Side chains at a nanobody interface with small nuclear ribonucleoprotein F

Small nuclear ribonucleoprotein F is one of the Sm proteins that form a ring around spliceosomal RNAs in eukaryotes. The site addressed here consisted mostly of beta strands and connecting loops, centered on the stretch from asparagine 60 to arginine 67 in the sequence below.

Target sequence: MSAGMPINPKPFLNGLTGKPVLVKLKWGQEYKGFLVSVDGYMNMQLANTEEVIEGSVTGNLGEVLIRCNNVLYIKGMEDDDEEGEMRD

Starting nanobody: EVQLVESGGGLVQPGGSLRLSCAASGRTDSIGGMAWFRQAPGQEREFVAGIDLLIDISLYADSVRGRFTNSRDNSKNTLYLQMNSLRAEDTAVYYCAAQDRRRPHFSTNRNAFDYWGQGTLVTVSS

A model of the two together, with the target as the first chain:
């Protein structure tokens, strides 16, 4: 529910596995890393994860479990693309 | 206000096994995640194994995956680390650590952990 995506998220999230992603939380933090896995509740595991707050890298977090209820949205970072739309 | 006490360290031969325990006390309802870290002489403290208690998902460092298993006793706020197939490079002081549940994520980075135990020494000697 709180994973935050308006489309059917399962095929979309499966397509992002193994790829660089940005995850935005409801409270303003962003996480950039590689999507390792997604469970049935849409909790996400990221690797090589940086925390970004207000455009500034605030820390390297290593491996991170992001709880679905905190997520505003997720998007791919494979190229220099804009909001809301993911490319393969 | 959260105390973590490790136990179970000792001397063991390569290929042997040990089980570490970490008992949490105090404000244990404020804990959102728990983990084991280790530090060998001259090295930085590194993540070994952990669990996000809010979603019940465990993570393991690649170096221990398949050999170490964390588990917990829900009634006792105790985290265990079963260490099998021990190697000389597993020799380290092992620390239990906990993250406050107000953090919006579980991270394997040591700087994300709010509470630390005093450590227990594991020596694997051939």
């Amino acid at each position: 529910m709180s994973a935050g995506m308006p489309i059917n998220p399962k095929p979309f999230l499966n397509g992002l596995t193994g790829k660089p992603v940005l995850v935005k939380l409801k409270w303003g933090q962003e996480y950039k890393g590689f999507l390792v896995s997604v469970d049935g509740y849409m909790n996400m595991q990221l690797a090589n994860t940086e925390e970004v707050i207000e455009g500034s890298v605030t820390g390297n977090l290593g491996e991170v479990l992001i709880r679905c209820n905190n997520v505003l949205y997720i998007k791919g970072m494979e190229d220099d693309d804009e909001e809301g739309e993911m490319r393969d | 206000e959260v105390q973590l006490v490790e136990s179970g360290g000792g001397l063991v031969q390569p290929g042997g096994s040990l089980r570490l325990s970490c008992a949490a006390s105090g404000r244990t309802d404020s804990i959102g995640g728990m983990a084991w870290f280790r530090q060998a002489p001259g090295q930085e403290r590194e993540f070994v194994a952990g669990i996000d208690l809010l979603i019940d998902i465990s993570l393991y460092a690649d170096s221990v995956r398949g050999r170490f298993t964390n588990s917990r006793d829900n009634s006792k706020n105790t985290l265990y680390l079963q260490m099998n197939s021990l190697r000389a490079e597993d020799t380290a002081v092992y620390y239990c650590a906990a993250q406050d549940r107000r953090r919006p994520h579980f991270s394997t980075n040591r700087n994300a952990f709010d509470y630390w135990g005093q450590g227990t020494l594991v020596t694997v000697s051939s």

The binder, a 126-residue nanobody, met this site with its CDR2 and CDR3 loops. Residues are numbered sequentially along each chain, not by an antibody scheme. All structures and effects on binding came from computation, not experiment. Each step made substitutions in the current lead, initially the starting nanobody, and was compared against it.

Step 1. I55L changed a CDR2 isoleucine that rested against the target's Asn43 and Arg67. The substitution was expected to reduce affinity, and it was dropped. Leucine reached the same partners, so the contacts did not explain the loss, although moving the side chain's branch point may have loosened the fit.

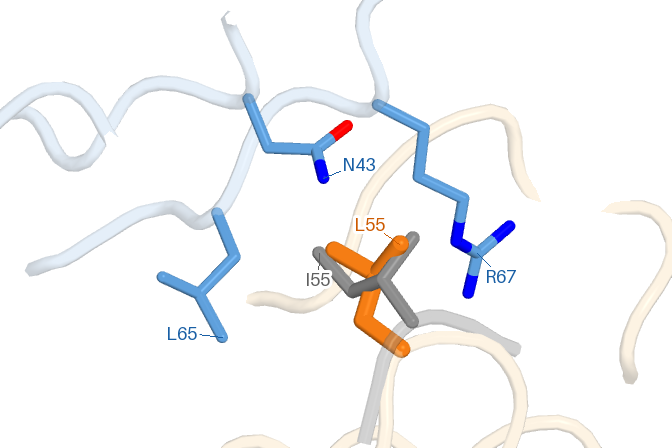
I55L beside the target's Asn43, Leu65 and Arg67, with the old side chain in gray, the new one in orange and target residues in blue. The close-ups each come from a single predicted structure, whose polar contacts are dashed; some don't hold up in repeat predictions, and the text doesn't count them.

Step 2. D52G replaced the CDR2 aspartate that formed a salt bridge with the target's Arg67. This was expected to reduce affinity. Glycine only grazed target Leu65, and the binder's Arg103 lost its hydrogen bond to the Arg67 backbone. Binder Ile55 gained packing on target Leu65 and Ile66, apparently too little to make up for the missing charge pair.

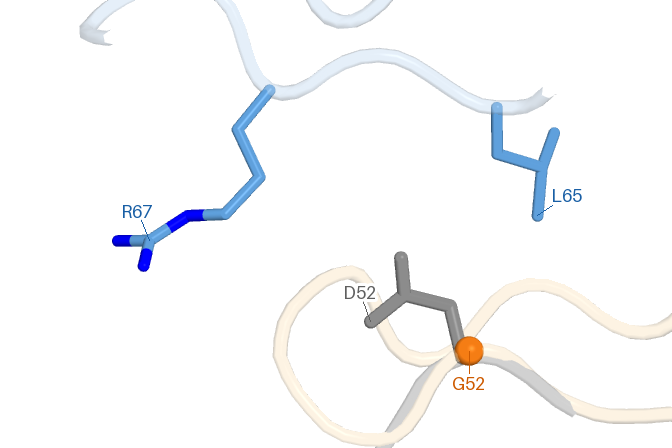
D52G with the target's Leu65 and Arg67.

Step 3. L59I and S107M came together. In CDR2, Leu59 lay against the target's Gln45, Glu63 and Leu65, while in CDR3, Ser107 hydrogen-bonded to the backbone of target Leu61. The pair was expected to reduce affinity sharply. Ile59 no longer reached Glu63, and Met107 traded the hydrogen bond for packing on target Leu61 and Val64. Nearby, binder His105 shifted from Leu61 toward target Leu25 and Ile66, and binder Pro104 lost Leu25. The methionine may have crowded its neighbors, but either substitution could have been responsible.

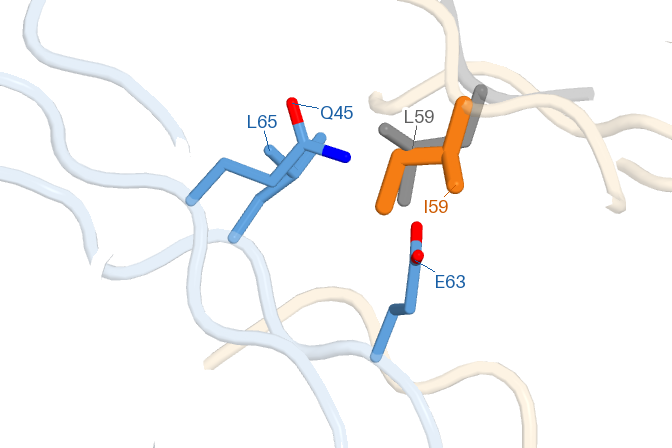
L59I with the target's Gln45, Glu63 and Leu65.

Step 4. N109L altered a CDR3 asparagine that hydrogen-bonded to the backbone of target Asn60, paired backbone to backbone with Leu61 and packed against that leucine. A reduction in affinity was expected. Leu109 kept only the packing. The polar amide probably helped hold this part of the loop against the target strand, which a hydrocarbon side chain could not do in the same way.

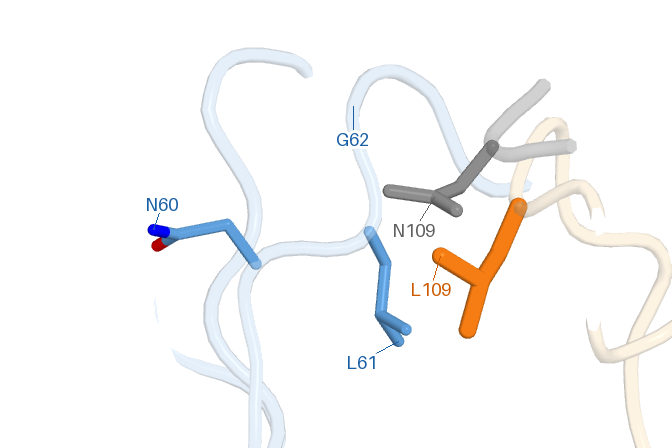
N109L with the target's Asn60, Leu61 and Gly62.

Step 5. F106V changed the CDR3 phenylalanine that both packed on target Leu65 and formed a backbone hydrogen bond with it. Valine was expected to reduce affinity. The backbone bond survived but the packing disappeared, suggesting that the shorter side chain could not cover the hydrophobic leucine.

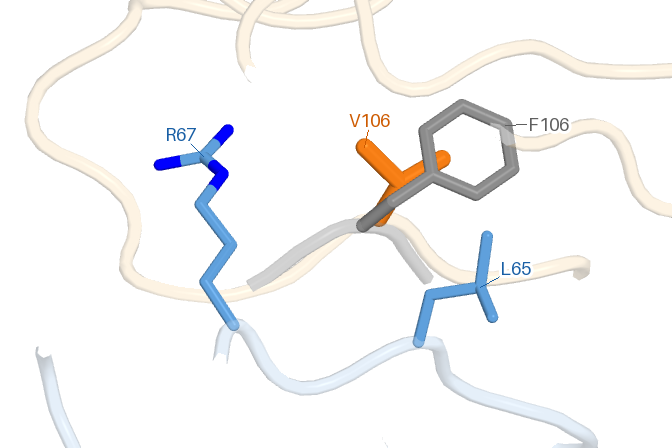
F106V with the target's Leu65 and Arg67.

Step 6. H105F was paired with N109S in CDR3. His105 hydrogen-bonded to target Tyr31 and sat against Tyr31, Leu61 and Val64, while Asn109 gripped the target backbone at Asn60 and Leu61. Together they were expected to reduce affinity. Phe105 preserved the packing without the bond to Tyr31, and Ser109 retained only its packing on Leu61. The losses at position 109 echoed step 4 and might have been enough on their own, so the effect of phenylalanine remained unclear.

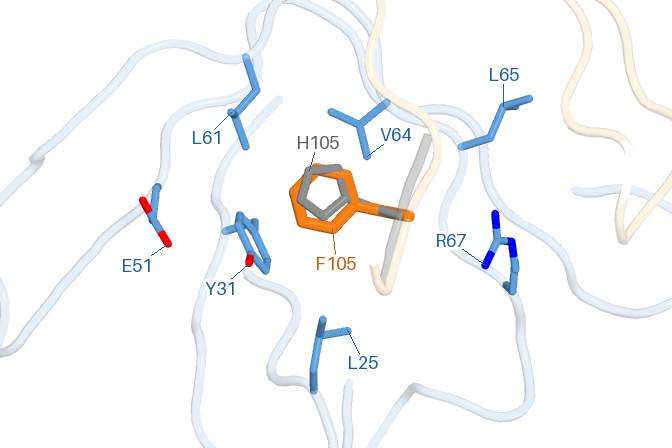
H105F among target residues including Tyr31, Leu61 and Val64.

Step 7. P104L and A112Y both fell in CDR3. Pro104 touched target Leu25 and hydrogen-bonded to Asn70 through the backbone, whereas Ala112 had no lasting contact with the target. The combination was expected to enhance affinity and became the current lead. Leu104 kept the proline's interactions and extended to target Trp27, while Tyr112 settled against target Leu61. Each larger side chain plausibly buried more hydrophobic surface, though neither was tested alone.

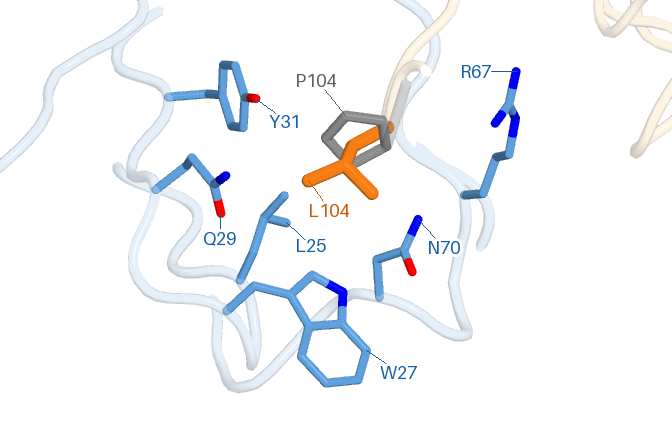
P104L with target residues including Leu25, Trp27 and Asn70.

Step 8. S107M and T108A changed adjacent CDR3 residues. Ser107 bonded to the backbone of target Leu61, and Thr108 packed on target Glu63 and engaged its backbone through both side chain and main chain. Affinity was expected to fall. Ala108 kept only the main-chain bond, and Met107 again exchanged its hydrogen bond for packing on Leu61 and Val64. Binder His105 shifted as in step 3, binder Leu104 and Asn109 lost packing, and binder Ile57 picked up target Asp39. The repeated shift suggested that methionine disturbed the loop, although the alanine could also have contributed.

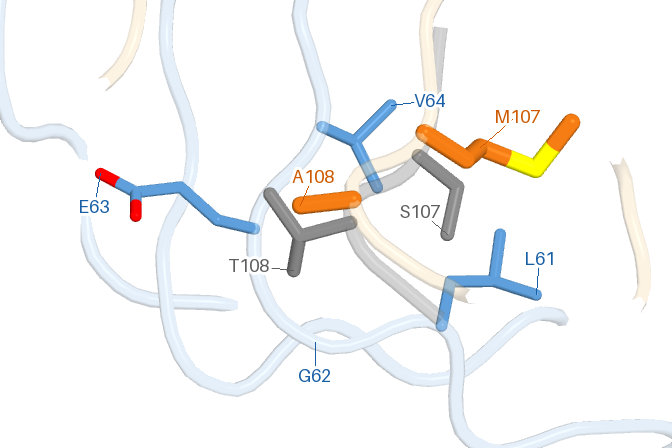
S107M and T108A with the target's Leu61, Gly62, Glu63 and Val64.

Step 9. L59H replaced the CDR2 leucine that spanned target Gln45, Glu63 and Leu65. On its own, it was expected to reduce affinity substantially. Histidine kept Gln45 and Leu65 but lost Glu63. Binder Phe106 also came away from Leu65, while binder Asp52 and Ile55 gained contact with it. A flat, polar ring seemed a poor replacement for leucine in the cluster around Leu65.

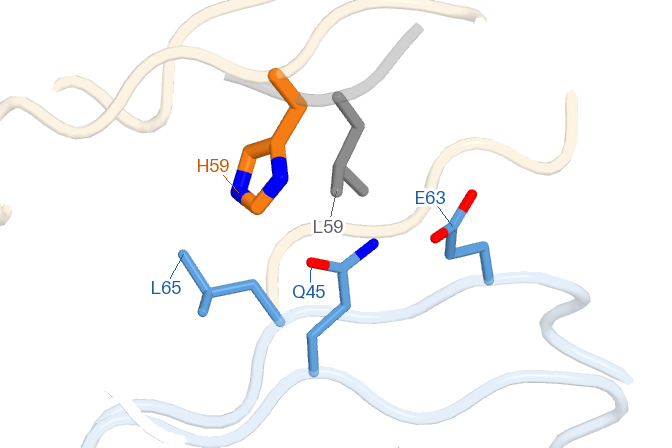
L59H with the target's Gln45, Glu63 and Leu65.

Step 10. R101K exchanged a CDR3 arginine that only brushed the target's Arg67. Affinity was expected to stay about the same, and the substitution was not carried forward. Lysine kept the positive charge and was just as peripheral, so there was probably little to gain or lose.

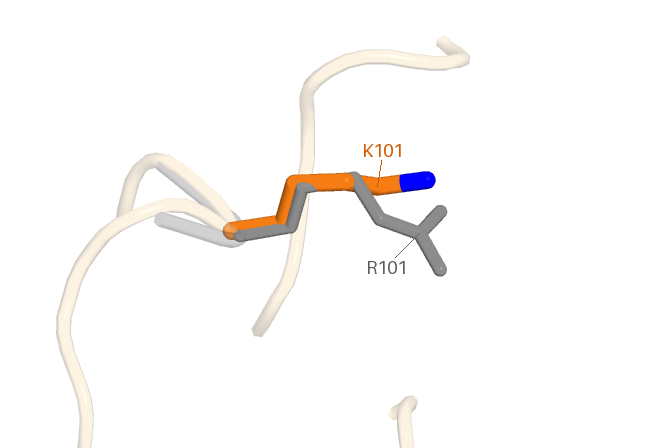
R101K, with no target residue close enough to be drawn.

Step 11. G32K in CDR1 accompanied I57M in CDR2. Gly32 made only glancing contact with target Arg67, and Ile57 leaned on target Leu65. A large reduction in affinity was expected. Met57 still packed on Leu65, but Lys32 put a positive charge close to the positive Arg67. Repulsion was the more obvious explanation, though the pairing left a cost from methionine possible.

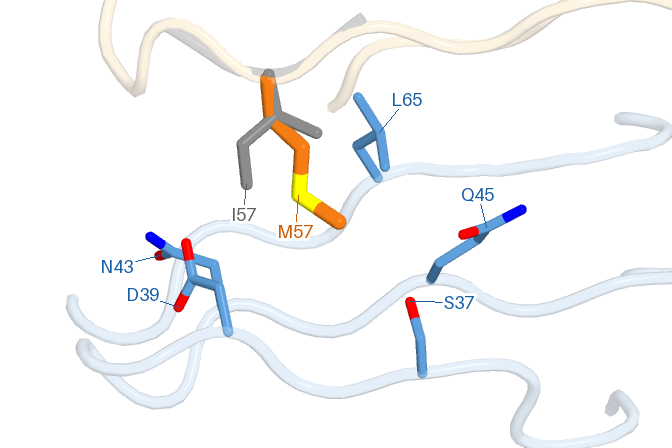
I57M with target residues including Asp39, Asn43 and Leu65.

Step 12. L54E and T108V changed the CDR2 leucine lying on target Arg67 and the CDR3 threonine bonded to and packed on target Glu63. The pair was expected to leave affinity essentially unchanged and was not kept. Glu54 packed on Arg67 without forming a salt bridge. Val108 lost the side-chain hydrogen bond but preserved the main-chain bond and the packing. Unless the effects canceled, threonine's shape may have mattered more than its hydroxyl.

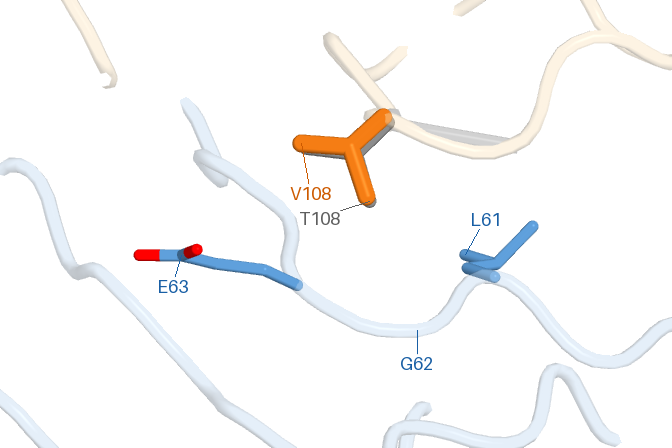
T108V with the target's Leu61, Gly62 and Glu63.

Step 13. L104M and H105G altered neighbors in CDR3. Leu104 contacted target Leu25, Trp27 and Asn70, and His105 lay against target Tyr31, Leu61 and Val64. These substitutions were expected to reduce affinity. Methionine maintained the leucine's contacts, whereas glycine merely skimmed the surrounding target residues. The vacated space at position 105, perhaps with added loop flexibility, was the likelier cause.

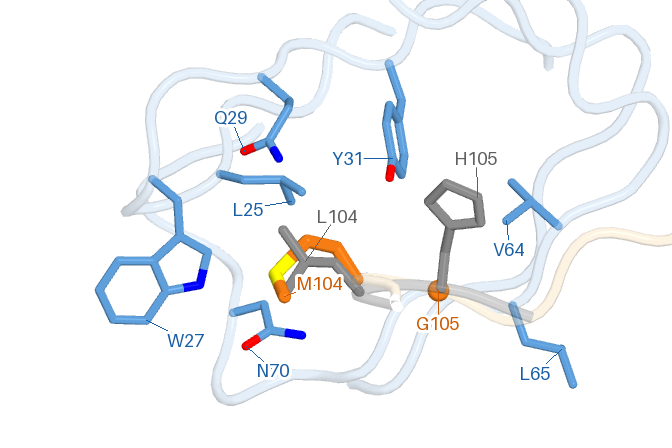
L104M and H105G with target residues including Leu25, Trp27, Tyr31 and Val64.

Step 14. I57R was combined with F113Y. Ile57 in CDR2 packed on target Leu65, and Phe113 in CDR3 had no steady partner on the target. No appreciable change in affinity was expected, so the current lead stood. Arg57 still covered Leu65 and added packing and a salt bridge with target Asp39, while Tyr113 stayed out of contact. The new charge pair may only have repaid the cost of taking those charges out of water.

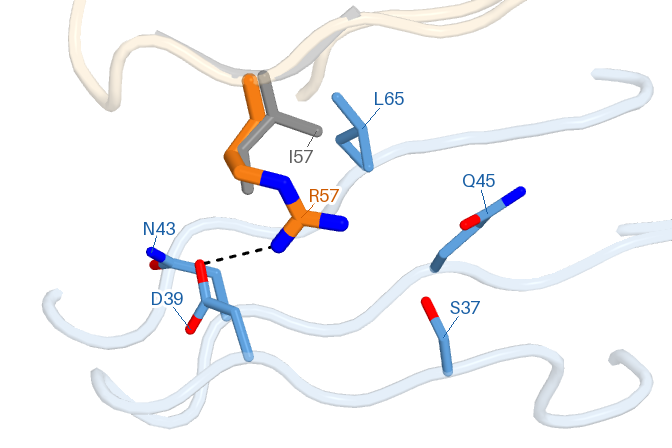
I57R with target residues including Asp39 and Leu65.

Step 15. L54M replaced the CDR2 leucine resting on target Arg67. Affinity was expected to remain much as before, and leucine stayed. Methionine packed on the same arginine. Together with the glutamate in step 12, this suggested a tolerant position where several side chains could supply the contact.

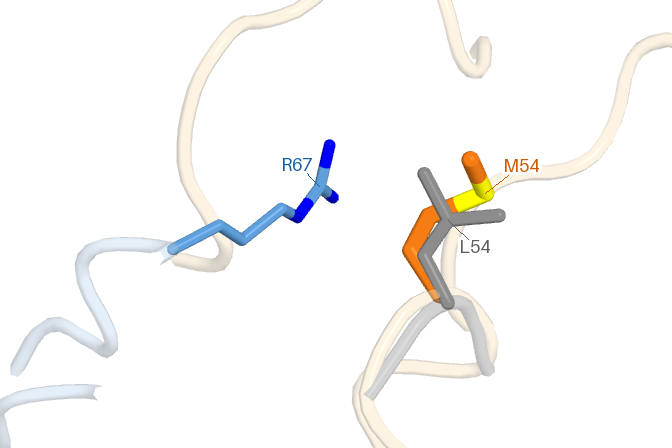
L54M with the target's Arg67.

Step 16. D52E lengthened the CDR2 side chain that was salt-bridged to target Arg67. The substitution was expected to reduce affinity. Glutamate kept the salt bridge and added packing on Arg67, but binder Leu104 lost its backbone hydrogen bond with target Asn70. As in step 2, changing this residue disturbed CDR3, suggesting that aspartate's length mattered along with its charge.

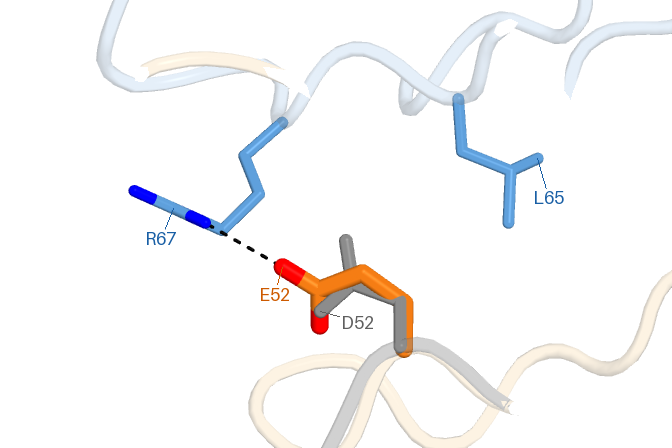
D52E with the target's Leu65 and Arg67.

Step 17. H105V changed the CDR3 histidine that, in the current lead, packed on target Tyr31, Leu61 and Val64. Valine was expected to enhance affinity, and this design became the current lead, retaining Leu104 and Tyr112. Val105 touched Tyr31 and Val64 but not Leu61, and binder Leu59 lost contact with target Glu63. The contacts alone therefore did not explain the gain. A compact, nonpolar side chain that favors extended backbones may have suited this hydrophobic spot better than a ring or a bare glycine.

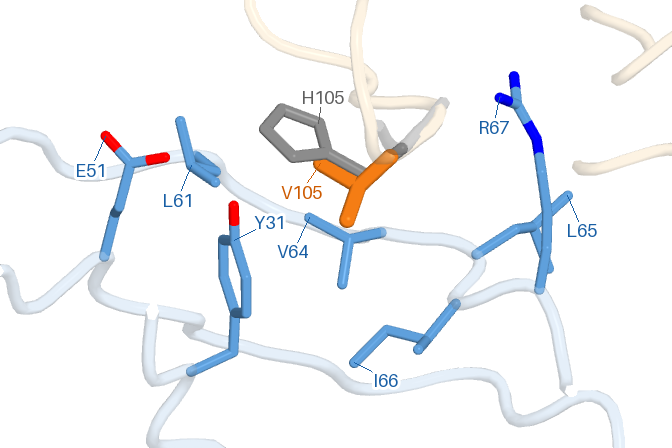
H105V among target residues including Tyr31, Leu61 and Val64.

Step 18. F106V was made again, now beside Val105, where Phe106 still packed on target Leu65 and bonded to its backbone. Once more the substitution was expected to reduce affinity. Valine kept the bond and lost the packing. This time binder Arg103 and Leu104 also lost their backbone hydrogen bonds with target Arg67 and Asn70, although binder Asp52 gained packing on Arg67. The aromatic ring probably helped seat the loop as well as cover Leu65.

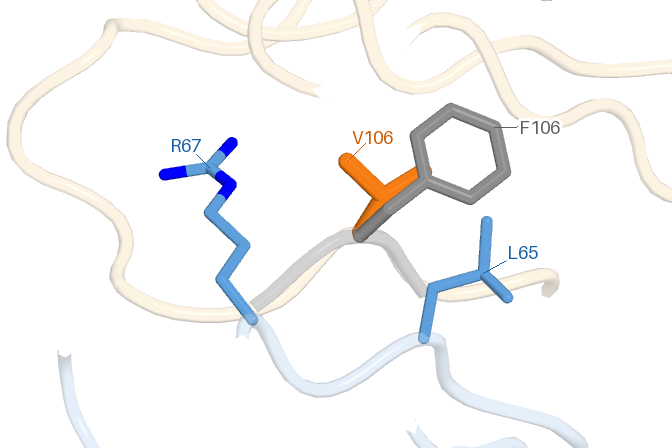
F106V with the target's Leu65 and Arg67.

Step 19. I55Q and T108Y replaced the CDR2 isoleucine against target Asn43 and Arg67 and the CDR3 threonine at target Glu63. They were expected to reduce affinity markedly. Gln55 gained a hydrogen bond to Asn43, and Tyr108 gained one to target Gln45 while losing threonine's side-chain bond to the Glu63 backbone. However, binder Leu59 lost Gln45 and Leu65, and binder Phe106 lost its packing on Leu65. Fresh contacts from binder Asp52 and Val105 evidently did not compensate. The bulky tyrosine may have displaced Leu59, though the glutamine's share could not be separated.

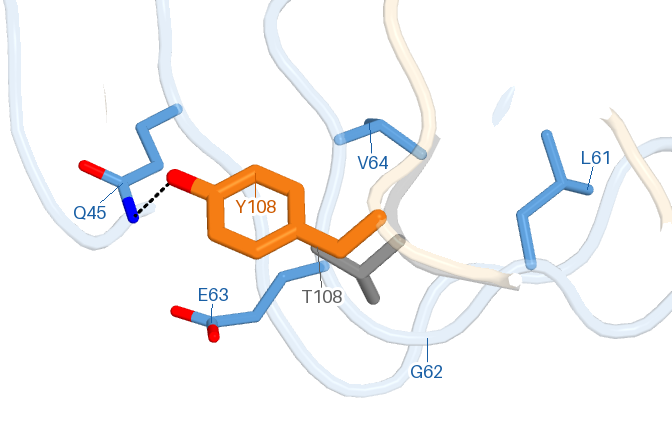
T108Y with target residues including Gln45 and Glu63.

The best design overall came from step 17 and carried P104L, H105V and A112Y. It was expected to enhance affinity greatly relative to the starting nanobody, and its interface was predicted with confidence. In that model, binder Leu104 also reached target Gln29, and binder Ile57 touched target Asn43.

Final nanobody: EVQLVESGGGLVQPGGSLRLSCAASGRTDSIGGMAWFRQAPGQEREFVAGIDLLIDISLYADSVRGRFTNSRDNSKNTLYLQMNSLRAEDTAVYYCAAQDRRRLVFSTNRNYFDYWGQGTLVTVSS

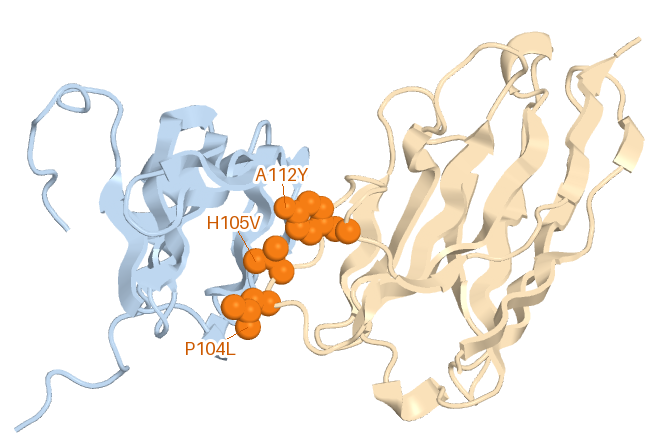
The whole final complex, with the target in pale blue, the binder in pale orange and the side chains that differ from the start as orange spheres.

For this target, the predictions favored a CDR3 that followed the strand backbone and covered the hydrophobic surface beside it. That meant keeping the binder's hydrogen-bonding Ser107 and Asn109, with threonine or possibly the similarly shaped valine at 108. It also meant a compact valine at 105 against target Tyr31 and Val64, and an aromatic Phe106 over target Leu65. Binder Leu104 against target Leu25 and Trp27, and binder Tyr112 against target Leu61, were favored as a pair.

In CDR2, the predictions favored the short, negative Asp52 facing target Arg67, Ile55 against target Asn43 and Arg67, and Leu59 against target Gln45 and Leu65. Binder positions 54 and 101 appeared more tolerant, and 57 accepted arginine. The changes to avoid were shrinking Phe106, resizing Asp52, and putting leucine at 55 or 109 or histidine at 59. Paired substitutions also cautioned against a lysine at 32 near target Arg67, glycine at 105 and bulky side chains at 107 or 108. New polar contacts brought no predicted benefit when the packing around target Leu65 was lost.